Biochemist: The target is a bacterial pyridoxamine 5'-phosphate oxidase N-terminal domain-containing protein.

Target sequence: MLLPLAAEPFTAPTDRDMLPSERREFVRTHRTCVFGYRRRNDGPAMSIVYYIPTDAGELLVSTMAGRGKARIVERDPKVSLCVLDERWPFAYLQVYADATIDQDRDLAVDVMMAVGGRMSGRPLGDEARPQIRDMCERENRVVIRCRPYSTFATPPRHLHRNDQVNELSHWVSGVMPWDAADPVTG

Starting minibinder: MNLEDQVVLDEIKDDLQQIVEIAAKAVEGIKLTKKEKKKIKELKEKYEKKDKKEFDKLDEKYKDSGDEDIDQLLDEITFLAFEAMTMIPPDV

Computed backbone of the complex, before any changes:
Amino acid sequence: MLLPLAAEPFTAPTDRDMLPSERREFVRTHRTCVFGYRRRNDGPAMSIVYYIPTDAGELLVSTMAGRGKARIVERDPKVSLCVLDERWPFAYLQVYADATIDQDRDLAVDVMMAVGGRMSGRPLGDEARPQIRDMCERENRVVIRCRPYSTFATPPRHLHRNDQVNELSHWVSGVMPWDAADPVTG
Amino acid sequence: MNLEDQVVLDEIKDDLQQIVEIAAKAVEGIKLTKKEKKKIKELKEKYEKKDKKEFDKLDEKYKDSGDEDIDQLLDEITFLAFEAMTMIPPDV
């Protein structure tokens, strides 16, 4: 099931790394990322894309089957999604994922409906669906299914005085498996 | 890509970006002025009557070029068109 956009994006803590659940919430509540995919003869290609999270933890990106994103992902399924918070203090989360191409046209239509809702600031009504289906058919749209496996983030260093910087621990908690459980408090 | 085709794509991209810039105000809850509504209607009509057809022709011409930069440019303009049309308020 495609997850709806939250009313407000999650605000990352500034004095510690995000917990695994907070990283998933950061991704779930933001709407765009820098999507990185590996061209053969260049550094990674990058573009800003909308992504749609699912209740199974996948991140869906619509593309045309004939475009480079689809062809490159089919050849090389390792992708990166860097999710940025443009609000001060500019937190970010790098998401590493394995990607596959899904040719289900109904899914492509659902993804584009959800993207349109994010773009317009309001969910698209069912009256838009026939036109979006027609577009997806004409453009041969498919879905990149990104399955996250690991994340990286650190607290924003620019918020801390020089004497506080050494107290930040980002080596142990900066990298986390995507599906990790939060530590038990107590 | 030849220079004439680049000029056409640049004009289409400019038209679509103008739509997005105006429509972004409405998406953020700011009312569009009468002048802004008129401009966005003109750009929408130009896109629907002319720019889309020209873009589709160039997209078809270059889709199998093997040039990854051209591929990404065409992909981004396709997506910009969807964004622009989707952002236009329903009462415009």

Structural biologist: All structures and binding effects here are computed, not measured.

Biochemist: The first trial is Q72N. What does the binder's glutamine touch?

Structural biologist: It hydrogen-bonds to target R39 and the backbone of M46. The substitution brings a large predicted loss, and the binder cannot be placed reliably. Asparagine keeps the amide but is one carbon shorter, so it probably cannot reach those partners.

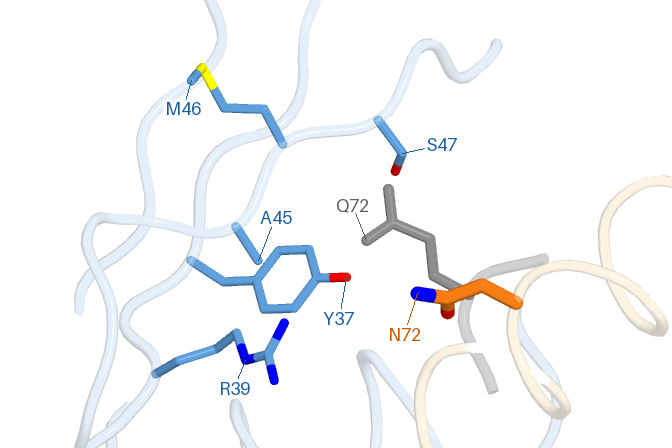
Q72N beside target Y37, R39, M46 and S47, with the old side chain gray, the new one orange and target residues blue. Only one of the repeated predictions is pictured each time, with dashes for its possible hydrogen bonds; the description keeps to bonds found in a majority of the models.

Biochemist: What about Q72Y/E83D?

Structural biologist: Besides that glutamine, this replaces E83, which rests against target M119. The variant is expected to be a much weaker binder, again with an uncertain pose. Tyrosine may be too bulky for the glutamine's polar site, though the shorter acid could contribute.

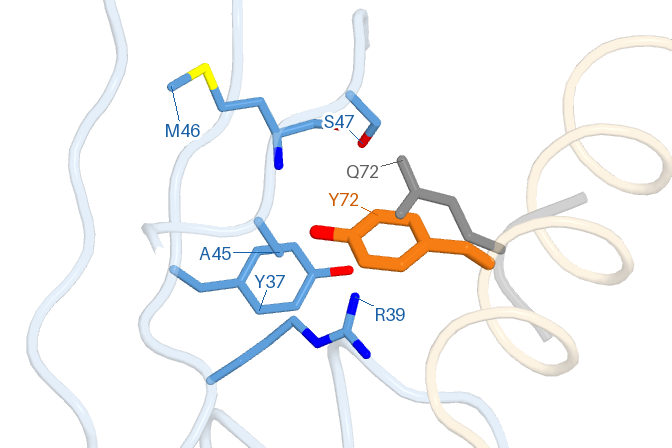
Q72Y with target Y37, R39, M46 and S47.

Biochemist: And D71S?

Structural biologist: Binder D71 lies against target R67, hydrogen-bonds to the G68 backbone and forms a salt bridge with R71. The modelled interface deteriorates sharply, leaving no dependable pose. Serine lacks the negative charge that likely suits this arginine-rich patch.

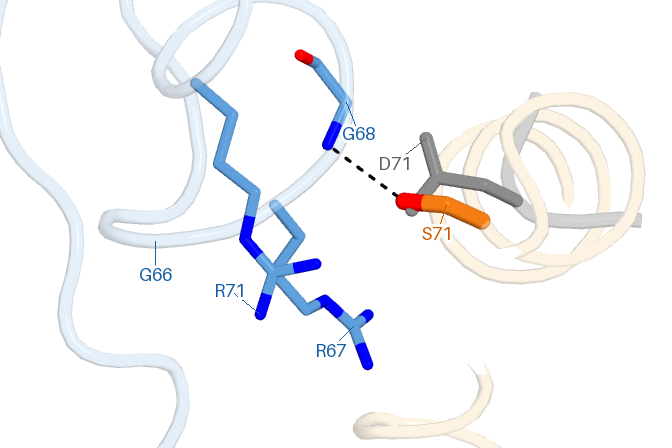
D71S near target R67, G68 and R71.

Biochemist: What does A81V do?

Structural biologist: A81, in the binder's third helix, has no consistent target contact. The substitution is predicted to boost binding, so this becomes the template, the design that further edits build on. Valine makes no steady contact either, but binder D75 and T78 now meet target M64 and E139 respectively, while D71 and L74 lose contacts with the R67–G68 loop. The larger side chain may subtly reposition the helix.

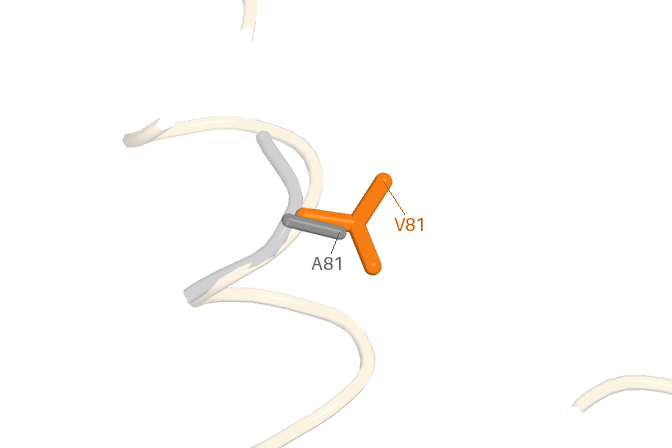
A81V, with no target residue near enough to draw.

Biochemist: How does Q72N/D75Q compare with that template?

Structural biologist: Q72 has its bonds to target R39 and M46, while D75 touches target M64 and pairs with K69. The predicted loss is large, with no trustworthy placement. Removing a salt bridge could hurt, but Q72N was already damaging alone, so D75Q cannot be judged separately.

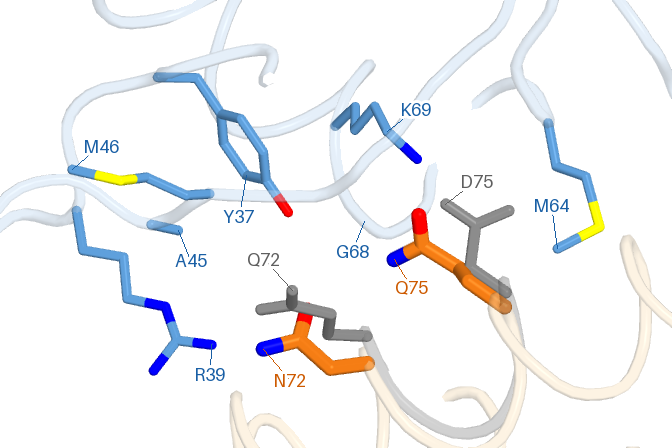
Q72N/D75Q laid onto the earlier design's pose, near target R39, M46, M64 and K69.

Biochemist: Next is K13M/D51H/F79M. Which of those sit at the interface?

Structural biologist: Only F79, against target Y50, M112 and M119. The modelled interface improves, and all three substitutions join the template. Binder M79 contacts target M112 and R141, while M13 and H51 stay clear. A flexible methionine may fit better than a rigid ring, but its share of the gain is unknown.

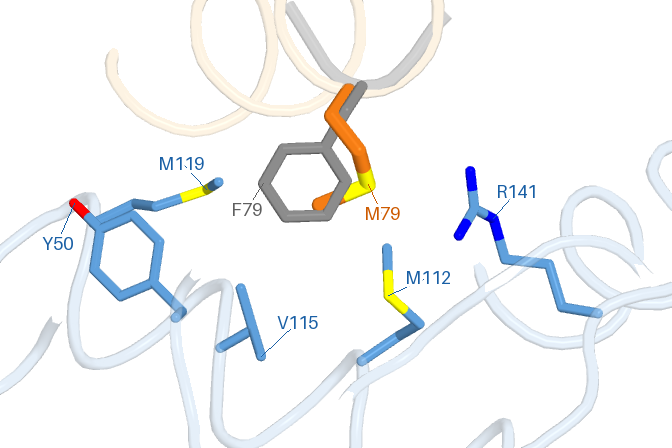
F79M among target Y50, M112, M119 and R141.

Biochemist: What happens with D71A/T78K?

Structural biologist: Binder D71 holds its salt bridge to target R71, and T78 sits against M64 and E139. The pair is predicted to diminish binding. Alanine only grazes target G68, and lysine keeps threonine's neighbours without forming a salt bridge to E139. Losing the acid at 71 is a plausible cause, given D71S, although the lysine may also cost something.

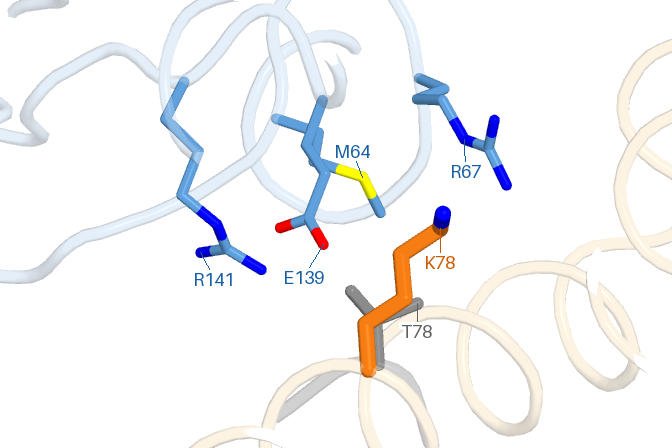
T78K near target M64, R67, E139 and R141.

Biochemist: And a larger ring, F82W?

Structural biologist: F82 nestles among target M112, G116, M119, I132 and M135. Tryptophan is expected to make a weaker binder. It adds a hydrogen bond to target E139 but loses G116, and binder M79 comes away from M112. This greasy pocket seems better sized for phenylalanine.

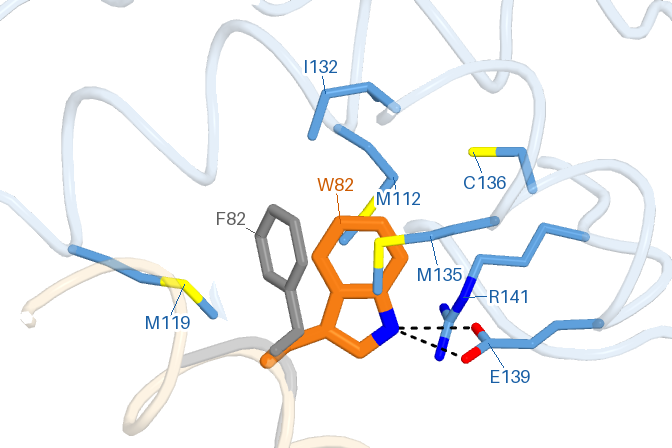
F82W with target M112, M119, I132, M135 and E139.

Biochemist: What about E76D/T86V?

Structural biologist: E76 brushes target M46 and S47, and T86 lies against G116. Together the substitutions give a predicted gain and are carried forward. Binder D76 remains peripheral, V86 meets target M119, and F82 picks up V115. Swapping threonine's hydroxyl for a methyl plausibly suits this nonpolar surface, though this trial cannot separate the two changes.

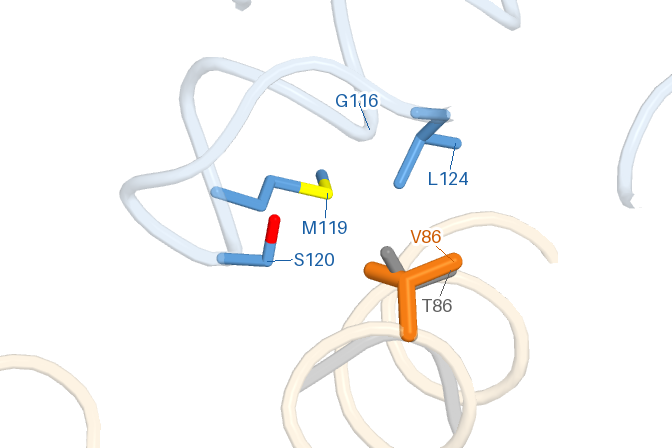
T86V beside target G116, M119, S120 and L124.

Biochemist: Then K63N/I88A?

Structural biologist: Both residues are marginal, with K63 skimming target R67 and I88 skimming R122. The modelled interface deteriorates greatly. N63 still grazes R67, and A88 has no steady partner. Among other shifts, binder Q72 loses a hydrogen bond to target Y37 and T78 leaves E139, but the contacts do not readily explain so large an effect.

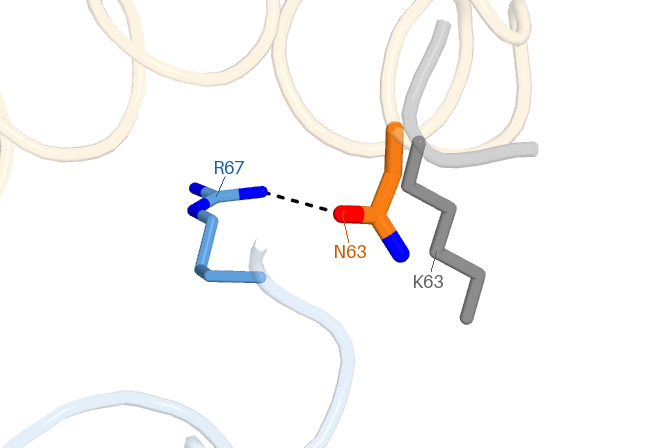
K63N near target R67.

Biochemist: What does the charge reversal D69K do?

Structural biologist: Binder D69 forms a salt bridge with target R39. Lysine there brings a predicted loss. It pairs with target D42 instead, and binder E68 loses its backbone hydrogen bond to R39. The new ion pair apparently cannot make up for a looser hold on that arginine.

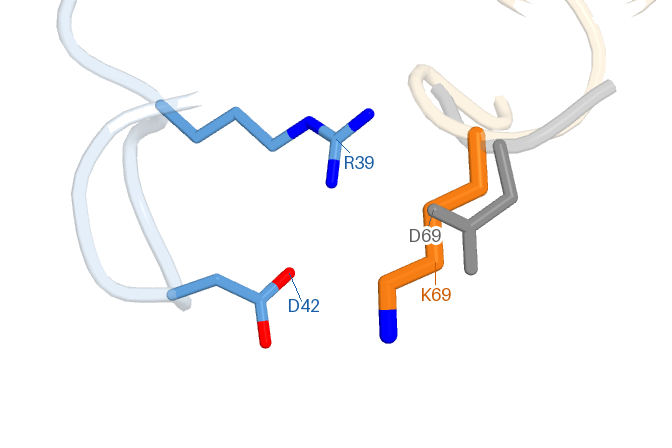
D69K with target R39 and D42.

Biochemist: And V86N?

Structural biologist: V86 rests on target M119. The substitution is predicted to diminish binding. Asparagine only skirts target G116, S120 and L124, and binder P90 loses touch with R122. Hydrophobic packing probably matters here, as new polar contacts elsewhere with target R141 do not compensate.

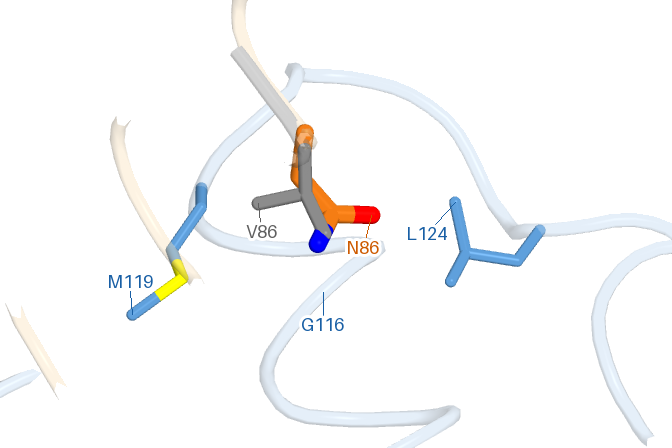
V86N near target G116, M119 and L124.

Biochemist: How does T78F fare?

Structural biologist: In the template, T78 touches target E139. This variant is expected to be a stronger binder and becomes the template. Phenylalanine spans target M64 and E139, probably burying more nonpolar surface against the methionine.

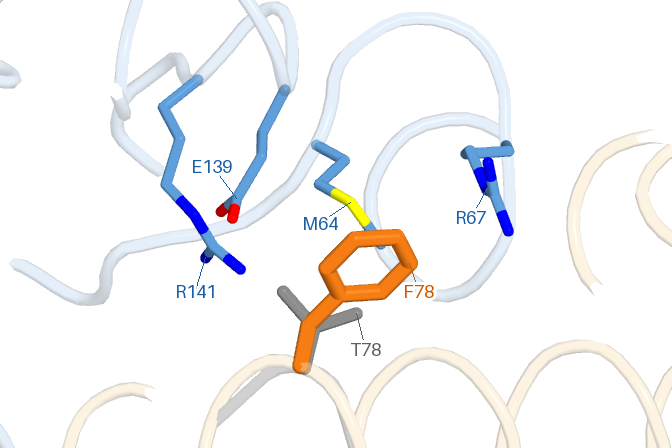
T78F among target M64, R67, E139 and R141.

Biochemist: What if that position changes again, with F78N?

Structural biologist: That replaces the ring lying across target M64 and E139, and the modelled interface deteriorates. Asparagine keeps only E139, which suggests a preference for hydrophobic bulk. Reach alone may not suffice, since lysine touched both residues in a variant predicted to be weaker.

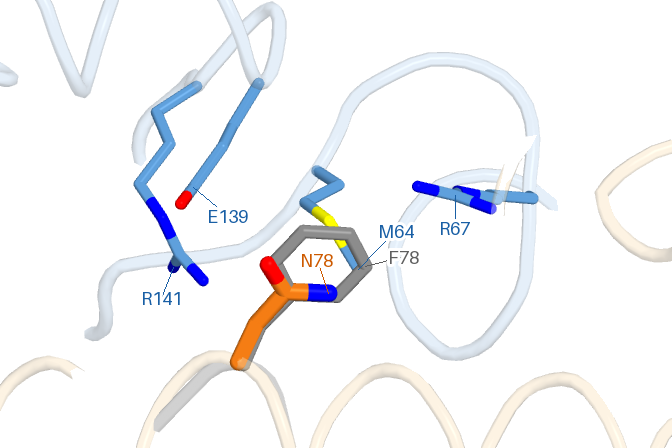
F78N with target M64, R67, E139 and R141.

Biochemist: And V27W/V86N?

Structural biologist: V27, in the binder's first helix, touches target S120, while V86 now contacts G116, M119 and L124. The result is a large predicted loss. W27 lies against target R31 instead, N86 retains only M119, and binder M87 slips off M119. V86N was unfavorable alone, and the bulky tryptophan may compound it.

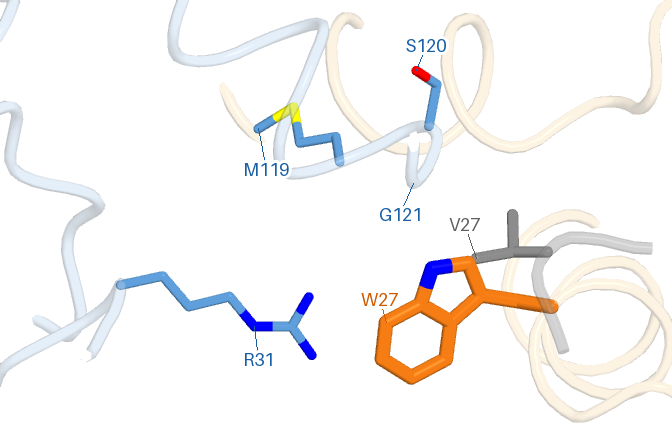
V27W near target R31, M119, S120 and G121.

Biochemist: Which design is best overall?

Structural biologist: The template carrying K13M/D51H/E76D/T78F/F79M/A81V/T86V. It has a confidently modelled interface and is expected to be a much stronger binder than the starting design.

Final sequence: MNLEDQVVLDEIMDDLQQIVEIAAKAVEGIKLTKKEKKKIKELKEKYEKKHKKEFDKLDEKYKDSGDEDIDQLLDDIFMLVFEAMVMIPPDV

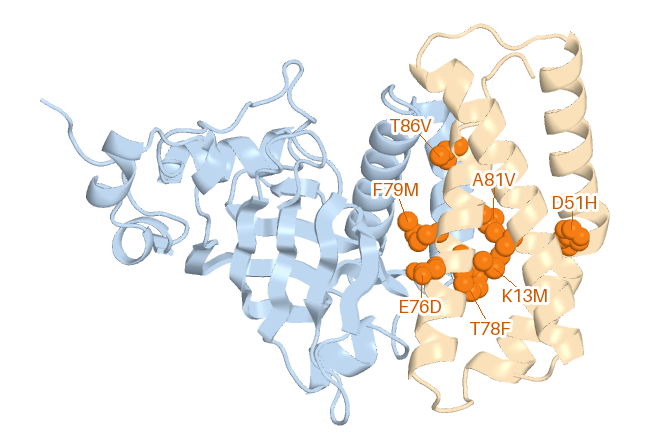
The final complex, with the target pale blue, the binder pale orange and side chains that differ from the start as orange spheres.

Biochemist: So what does this target want from a binder?

Structural biologist: The predictions favor a helix that is polar at one end and hydrophobic at the other. At the polar end, they favor acids at binder positions 69 and 71, facing target R39 and R71, and glutamine at 72, bonding to target Y37, R39, S47 and the M46 backbone. Binder E68 and D75 add salt bridges to target R39 and K69, though neither is tested alone.

Further along, they favor phenylalanine at 78 over target M64, phenylalanine at 82 in the methionine-rich pocket, and valine at 86 against target M119. Valine at 81 appears to help indirectly, while methionine at 79 is supported only as part of a combination.

They disfavor shortening Q72, removing the negative charge at 69 or 71, enlarging F82, and placing asparagine at 78 or 86. A new hydrogen bond or salt bridge is no predicted gain when it displaces a better-fitting contact.